# Fitting a nanobody to the helices and loops of FtsK

A surface that mixes hydrophobic side chains with charges and exposed backbone poses an awkward problem: a binder has to cover the greasy parts without burying polar groups unpartnered. This site, on the DNA translocase FtsK from *Marinobacter nauticus*, spread that mixture across helices and loops, and the binder was a nanobody.

Target sequence: MASGPDTSAGMPGHGEGEGADPLYFEAVQLVTESRRASISRIQRVFKIGYTRASHLMDELEVNGVVSPADHNGVREVLAPKRAEVTA

Starting nanobody: QVQLQESGGGLVQPGGSLRLSCAASGSLSSFNYLGWYRQPPGKQREWVATITSEGKTYYADSVKGRFAISRDNAKNTVYLQMNDLKPEDTAVYYCNAGNYYEPSWGQGTQVTVSS

Modelled complex:
Amino acid sequence: MASGPDTSAGMPGHGEGEGADPLYFEAVQLVTESRRASISRIQRVFKIGYTRASHLMDELEVNGVVSPADHNGVREVLAPKRAEVTA
Amino acid sequence: QVQLQESGGGLVQPGGSLRLSCAASGSLSSFNYLGWYRQPPGKQREWVATITSEGKTYYADSVKGRFAISRDNAKNTVYLQMNDLKPEDTAVYYCNAGNYYEPSWGQGTQVTVSS
């Protein structure tokens, strides 16, 4: 999990937010279509480590795609089906 | 993005109450998720409470029964009623609004519960 861009004096994650992960919209699609909010599934589908997948899950939460985790770590998918997710 | 502005923070004695407000610059009906988070001194940001567009509420175990989240769509405002405050509730409280794609965050309001 120590990989990151390293091409110049520029900053990793260039932009305004430290949580701007390029996989975010794909994670939204994965979760809303599968109706499963699982860090392990995010890890497997995107082939990423736990820390990055956990961060993606946090972003899904603050954007309203999934609920916060309950005491058992379980989350609900809050965003409706793709046809109803129109901004 | 919508702009969010928290208010209602302050200094309060243990056992006291505060009501936080989060005013939105746009219609709250366009947001599917409204929430409160807090960052205690020297700790990571932690989730506090959530209200969905359908009105379902969720609470962290540490605040359940003491805090109540609500929203007033006519005033474009989200509220967090905090009762029976404890020193461990001391934190900067942030509201957020989610539209599935990019969250909007307020600048935060300090709540201090002095023992």

Numbering runs sequentially along each chain and follows no antibody scheme. All structures and outcomes here were computed, and none was confirmed by experiment. Substitutions were always in the nanobody, and each mutant was made from, and compared with, the best design so far.

## 1. Y58H+Y101F+P103D

Predicted binding was weaker with Y58H+Y101F+P103D. In CDR2, Y58 had lain against target S67, E76 and L78 and hydrogen-bonded to E76. In CDR3, Y101 had met target F25, and P103 target V62 and N63. A carboxylate beside that valine may have been costly, but the mutant had no reliable pose, and no substitution could be singled out.

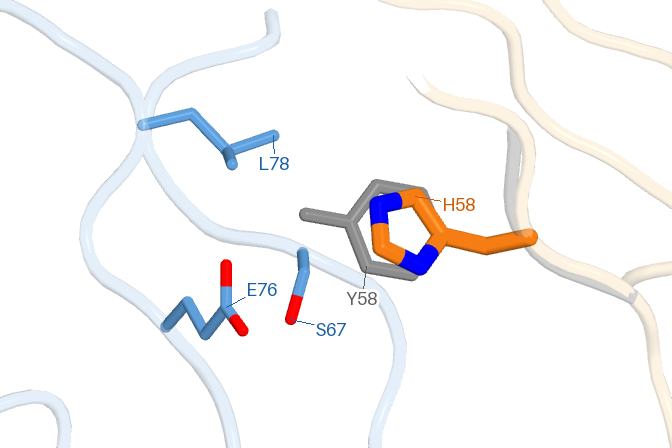
Y58H overlaid on the earlier pose, with the old side chain gray, the new one orange, and target S67, E76 and L78 blue. Dashes in these pictures mark polar contacts in a single prediction; a bond that most other predictions lack is treated as absent in the text.

## 2. Y33D+Y101R+E102N

Y33D+Y101R+E102N ranked lower. Y33, in CDR1, had covered target N63, G64 and L78, while binder E102 had made a backbone hydrogen bond with N63. The new complex could not be placed with confidence, though trading two interface rings for charges plausibly sacrificed nonpolar contact.

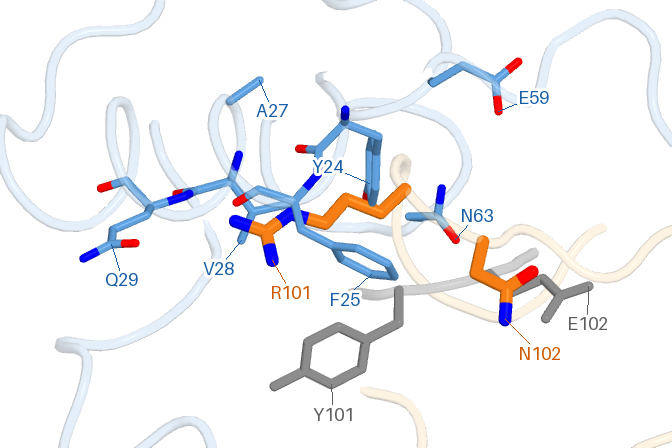
Y101R and E102N on the earlier pose, near target Y24, F25, V28 and N63.

## 3. Y33F

Y33F left predicted binding about the same. Without its hydroxyl, the ring sat against target G64, V65 and A79 in a shifted pose. Polar links to target E61 and E76 disappeared, perhaps offset by new packing of binder N32 on target P80 and of framework W47 on target S67 and L78.

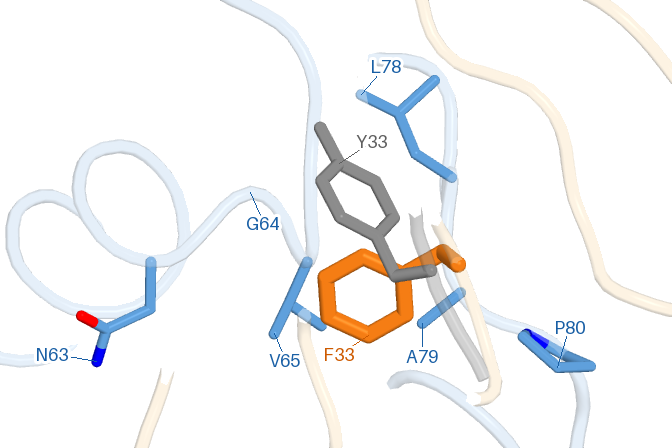
Y33F near target G64, V65 and A79, with the old binder overlaid on the new pose.

## 4. Y33T+G98A+Y101F

Y33T+G98A+Y101F ranked about level with the starting design, which stayed in place. The short threonine reached only target G64, the added methyl in CDR3 met target N63, and F101 kept a ring against target F25. Binder E102 lost its backbone hydrogen bond, so small gains and losses may have cancelled.

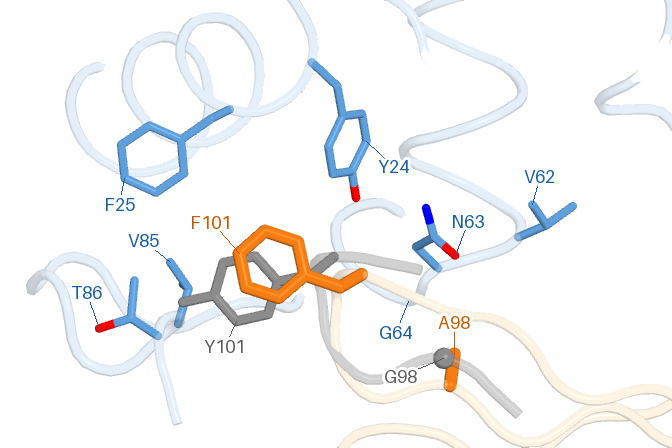
Y101F and G98A with target Y24, F25, V62 and N63.

## 5. G98L

G98L brought a predicted loss. The glycine had only grazed target V62 and N63, and no dependable pose emerged for leucine. Since alanine had been tolerated alongside other changes, there was probably room here for a methyl but little more.

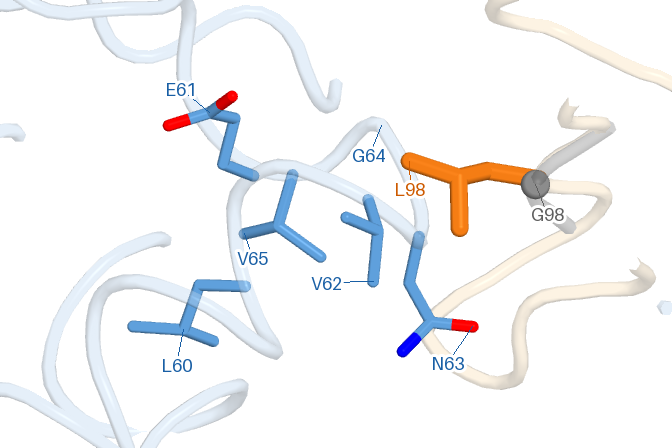
G98L on the earlier pose, beside target V62, N63 and G64.

## 6. Y58F+E102S

Y58F+E102S gave a large predicted gain and became the best design so far. F58 still lay against target E76 and L78, without the hydrogen bond, and S102 only brushed target N63. As the pose shifted, binder N32 reached target P80, and Y33 met target A79 and bonded to the backbone of N63.

The salt bridge from binder K56 to target E76 was lost, as were hydrogen bonds from binder Y37 and N96 to target E61 and V62, respectively. A better seat along the target loop apparently outweighed them, though neither substitution was tested alone here.

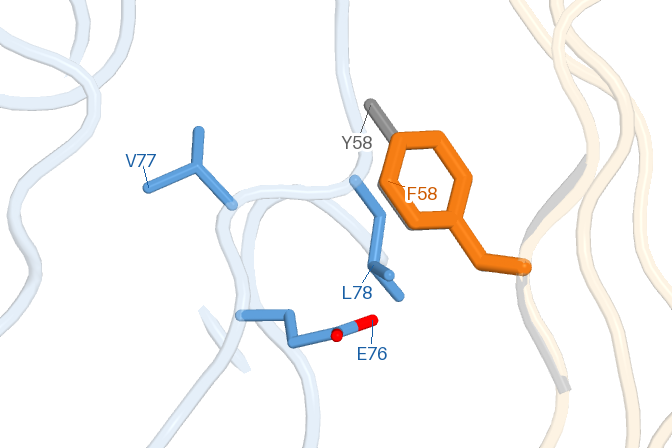
Y58F beside target E76, V77 and L78, with the old binder overlaid on the new pose.

## 7. Y33T+Y100N

Predicted affinity was lower for Y33T+Y100N. T33 kept only target G64, giving up N63, A79 and P80. In CDR3, N100 retained backbone hydrogen bonds with target Y24 and N63 and touched V65, but lost the tyrosine's reach to V28, A79, P80 and R82. The binder shifted toward target V62, and its new contacts there seemingly did not replace two large rings.

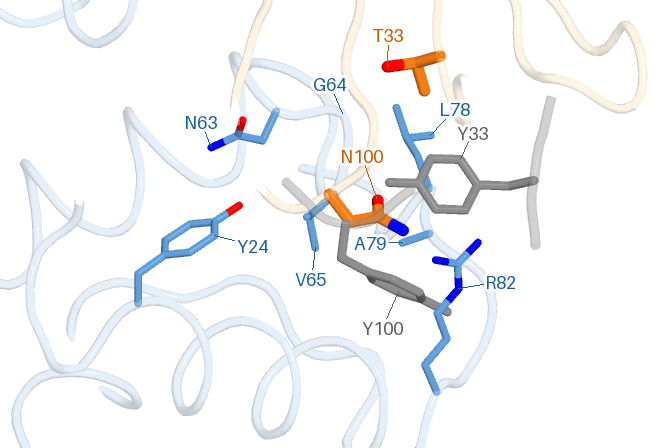
Y100N and Y33T with target Y24, N63, G64, V65 and A79.

## 8. Y33T+T52N+Y100N

With Y33T+T52N+Y100N, predicted binding was far stronger, and all three substitutions were carried forward. In CDR2, T52 had rested on target P80, whereas N52 hydrogen-bonded to the backbone of target L78. In the shifted pose, T33 met target L78 and A79, N100 lay against target V28 and V65, and binder E54 reached P80.

Only T52N separated this mutant from the previous one, so it made the difference in this background. Its amide reaches farther than a threonine hydroxyl, and probably anchored the target loop in a position that suited the two smaller residues.

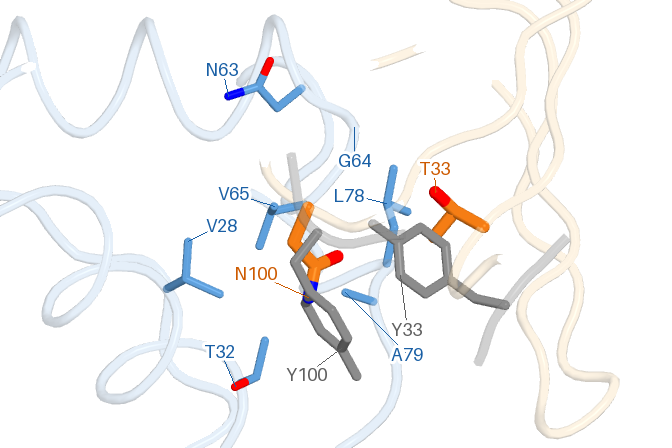
Y100N and Y33T with target V28, V65, L78 and A79.

## 9. S53D+E54S

S53D+E54S made little difference to predicted binding and was not kept. Binder position 53 remained at the fringe of target P80, while S54 lost the glutamate's contact with that proline. The pose shifted and T33 left target L78, suggesting that these particular contacts were dispensable.

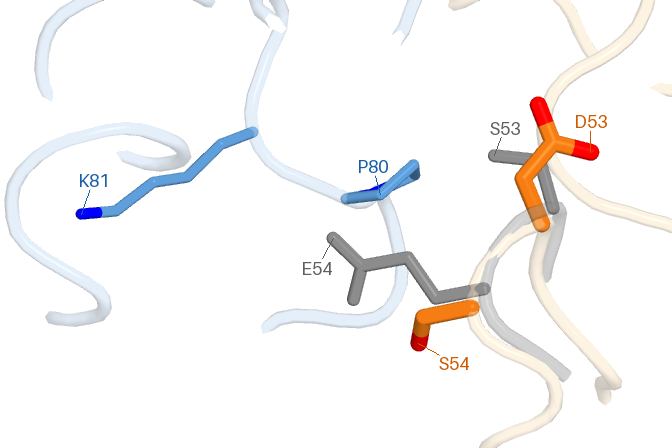
E54S and S53D near target P80 and K81.

## 10. T33N+S53G

T33N+S53G was predicted to diminish binding. N33 kept target A79 but exchanged packing on L78 for a hydrogen bond to the G64 backbone. G53 stayed marginal, and the shifted pose brought binder N52 against target P80. Either lost nonpolar contact or a more flexible CDR2 could have been responsible.

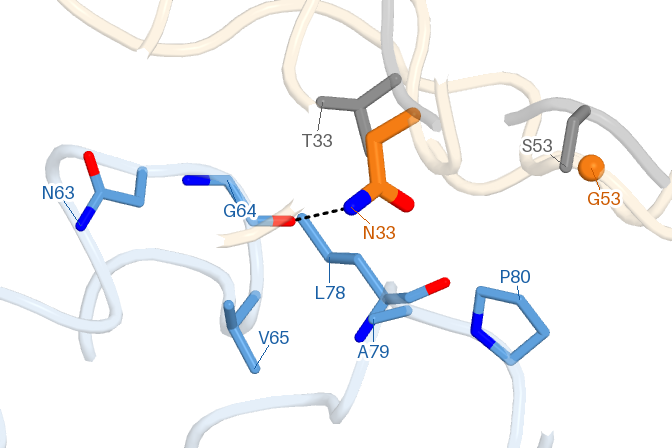
T33N and S53G with target G64, L78, A79 and P80.

## 11. P103I

P103I ranked higher and became the best design so far. Proline and isoleucine both leaned on target N63, so the contacts did not explain the gain. The branched side chain may have fitted more closely, or removing the proline ring may have relaxed CDR3.

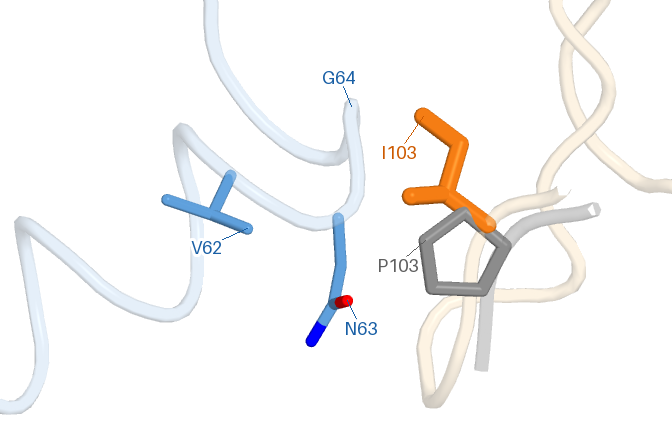
P103I beside target V62, N63 and G64.

## 12. F58Y

The reversion F58Y left predicted affinity essentially unchanged, and phenylalanine stayed. Either ring covered target E76 and L78, and the restored hydroxyl did not recover its hydrogen bond. In this background the ring seemed to be what counted, a caution against crediting the gain in mutant 6 simply to hydroxyl removal.

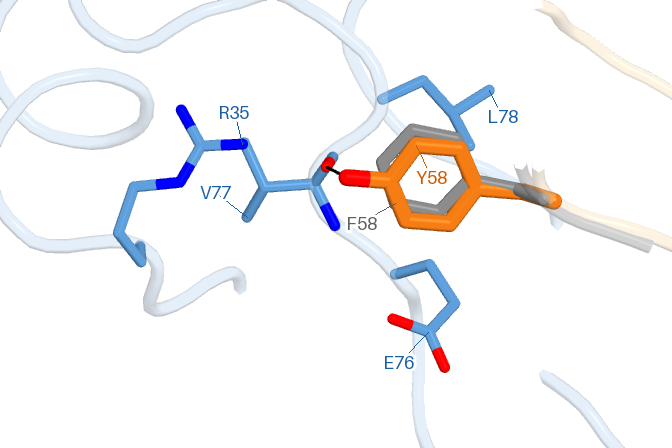
F58Y with target R35, E76, V77 and L78.

## 13. G98E

G98E caused a large predicted loss. Glutamate pressed on target N63, which glycine had scarcely reached, and the pose moved. Binder N100 lost its backbone hydrogen bond with target Y24 and its contact with V28. Separating the like charges of framework D61 and target D70 did not compensate. As with leucine, bulk was a likely problem, perhaps compounded by partly burying a charge.

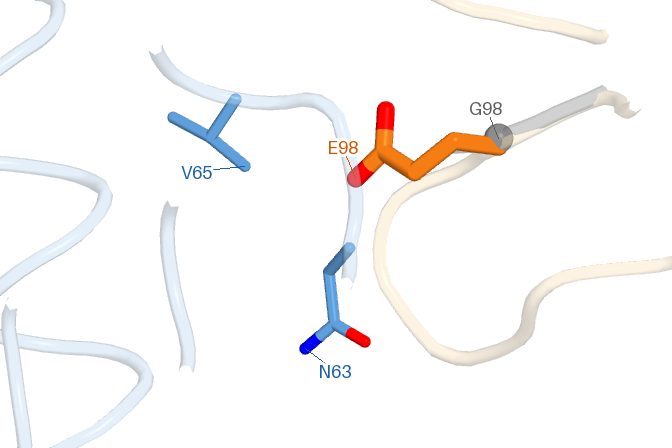
G98E near target N63 and V65, with the old binder overlaid on the new pose.

## 14. N32S+N52G

Predicted binding was much weaker for N32S+N52G. Both asparagines had rested against target P80, and N52 had supplied the hydrogen bond to the target L78 backbone. No trustworthy pose remained. The result fitted an anchoring role for N52, although N32S may have contributed.

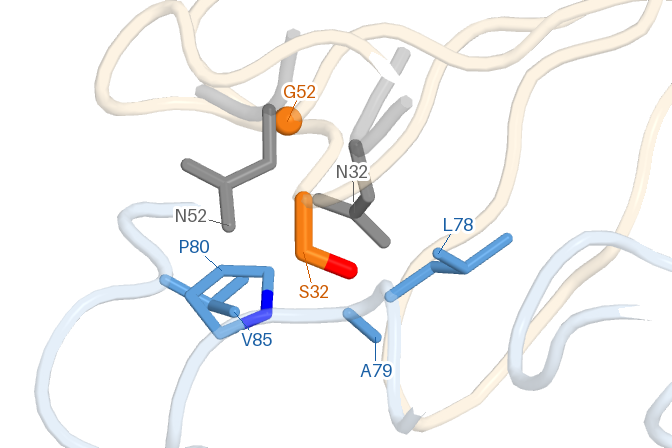
N32S and N52G with target L78, A79 and P80.

## 15. T50I+N100R

T50I+N100R ranked far lower. T50, in CDR2, had touched target L78, while N100 had sat against target V28 and V65. A long, charged arginine might fit poorly against those valines, and isoleucine might crowd the leucine, but the pose was too uncertain to tell.

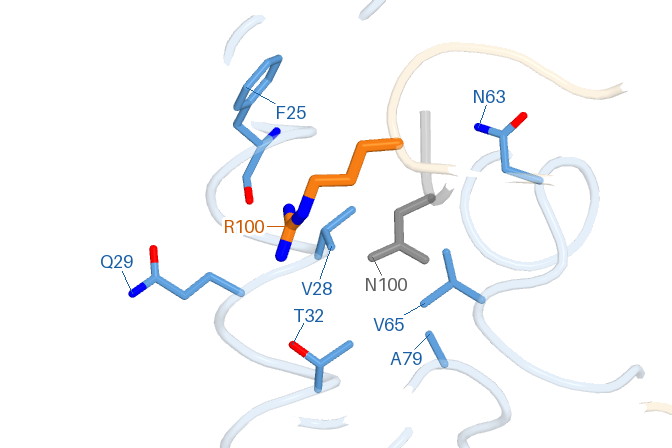
N100R on the earlier pose, near target F25, V28, N63 and V65.

## 16. T50V+S102N

Predicted affinity fell with T50V+S102N. V50 still touched target L78, and N102, like serine, hardly reached target N63, so the contacts offered no explanation. Valine has threonine's shape without its hydroxyl, but the effect of that loss could not be separated from S102N.

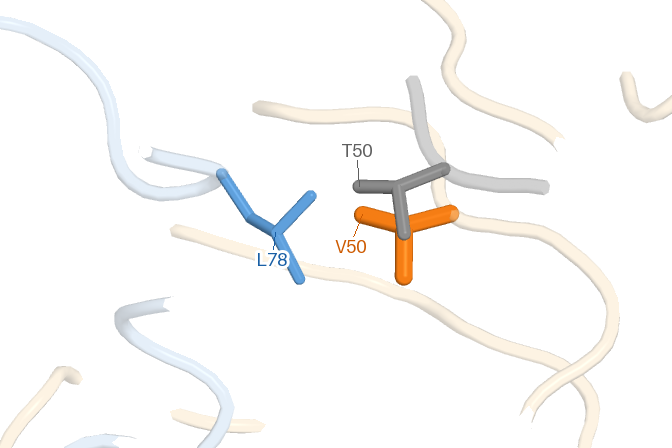
T50V beside target L78.

## 17. E54W

E54W ranked about the same and was not adopted. Tryptophan kept the contact with target P80 and extended to R35 and K81. Covering these flexible, charged side chains probably returned little, consistent with the earlier tolerance of serine here.

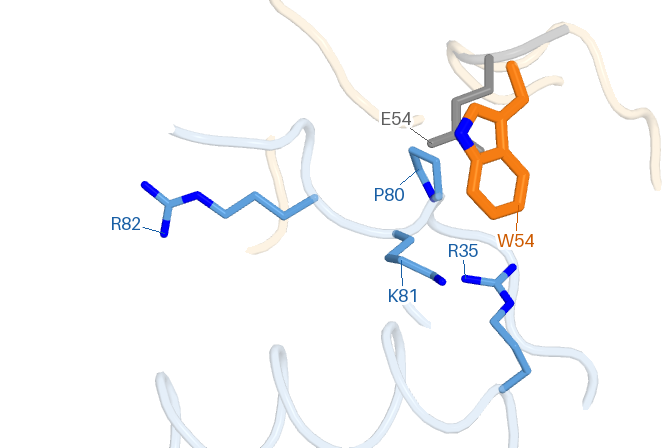
E54W with target R35, P80, K81 and R82.

## 18. N100I

N100I was predicted to weaken binding. Isoleucine preserved the contacts with target Y24, V28 and V65, and added packing on F25 and A83 and a backbone hydrogen bond with N63. Its binder neighbour Y101, however, lost target V28, so the extra contacts may have come at the expense of a more useful one.

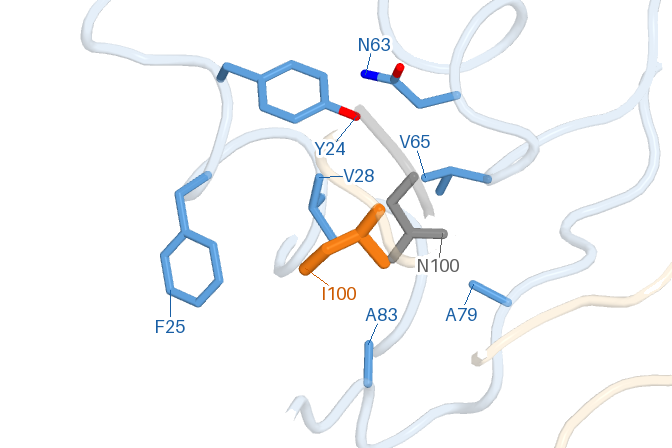
N100I with target Y24, F25, V28, V65 and A83.

## What this target wants from a binder

The best design overall was mutant 11, carrying Y33T+T52N+Y58F+Y100N+E102S+P103I. It ranked far higher than the start, and its interface was predicted with confidence.

Final nanobody: QVQLQESGGGLVQPGGSLRLSCAASGSLSSFNTLGWYRQPPGKQREWVATINSEGKTFYADSVKGRFAISRDNAKNTVYLQMNDLKPEDTAVYYCNAGNNYSISWGQGTQVTVSS

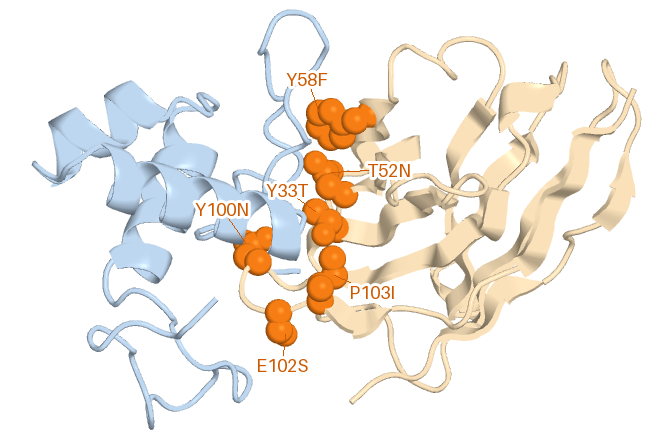
The whole final complex, with the target pale blue, the binder pale orange, and side chains that differ from the start as orange spheres.

The predictions favored a firm hold on the target loop from L78 to P80. The clearest preference was for asparagine at binder position 52, bonding to the L78 backbone. Binder T33, W47, T50 and an aromatic ring at 58, either phenylalanine or tyrosine, surrounded that leucine, while N32 met target P80. Binder position 54 tolerated both small and large side chains.

Against the target helices, the favored CDR3 had a compact N100 on target V28 and V65, with a backbone hydrogen bond to Y24, and an aromatic Y101 across target Y24, F25 and V28. Isoleucine was preferred to proline at 103, beside target N63. Serine was retained at 102, although its own contribution was never isolated.

The predictions argued against large side chains at binder position 98 and isoleucine at 100. Less directly, because the substitutions came in combinations, they disfavored replacing T50 with purely hydrophobic residues, putting arginine at 100, and shortening N32 and N52 together. Extra contacts alone were a poor guide: predicted binding could rise despite a lost salt bridge and fall despite added packing.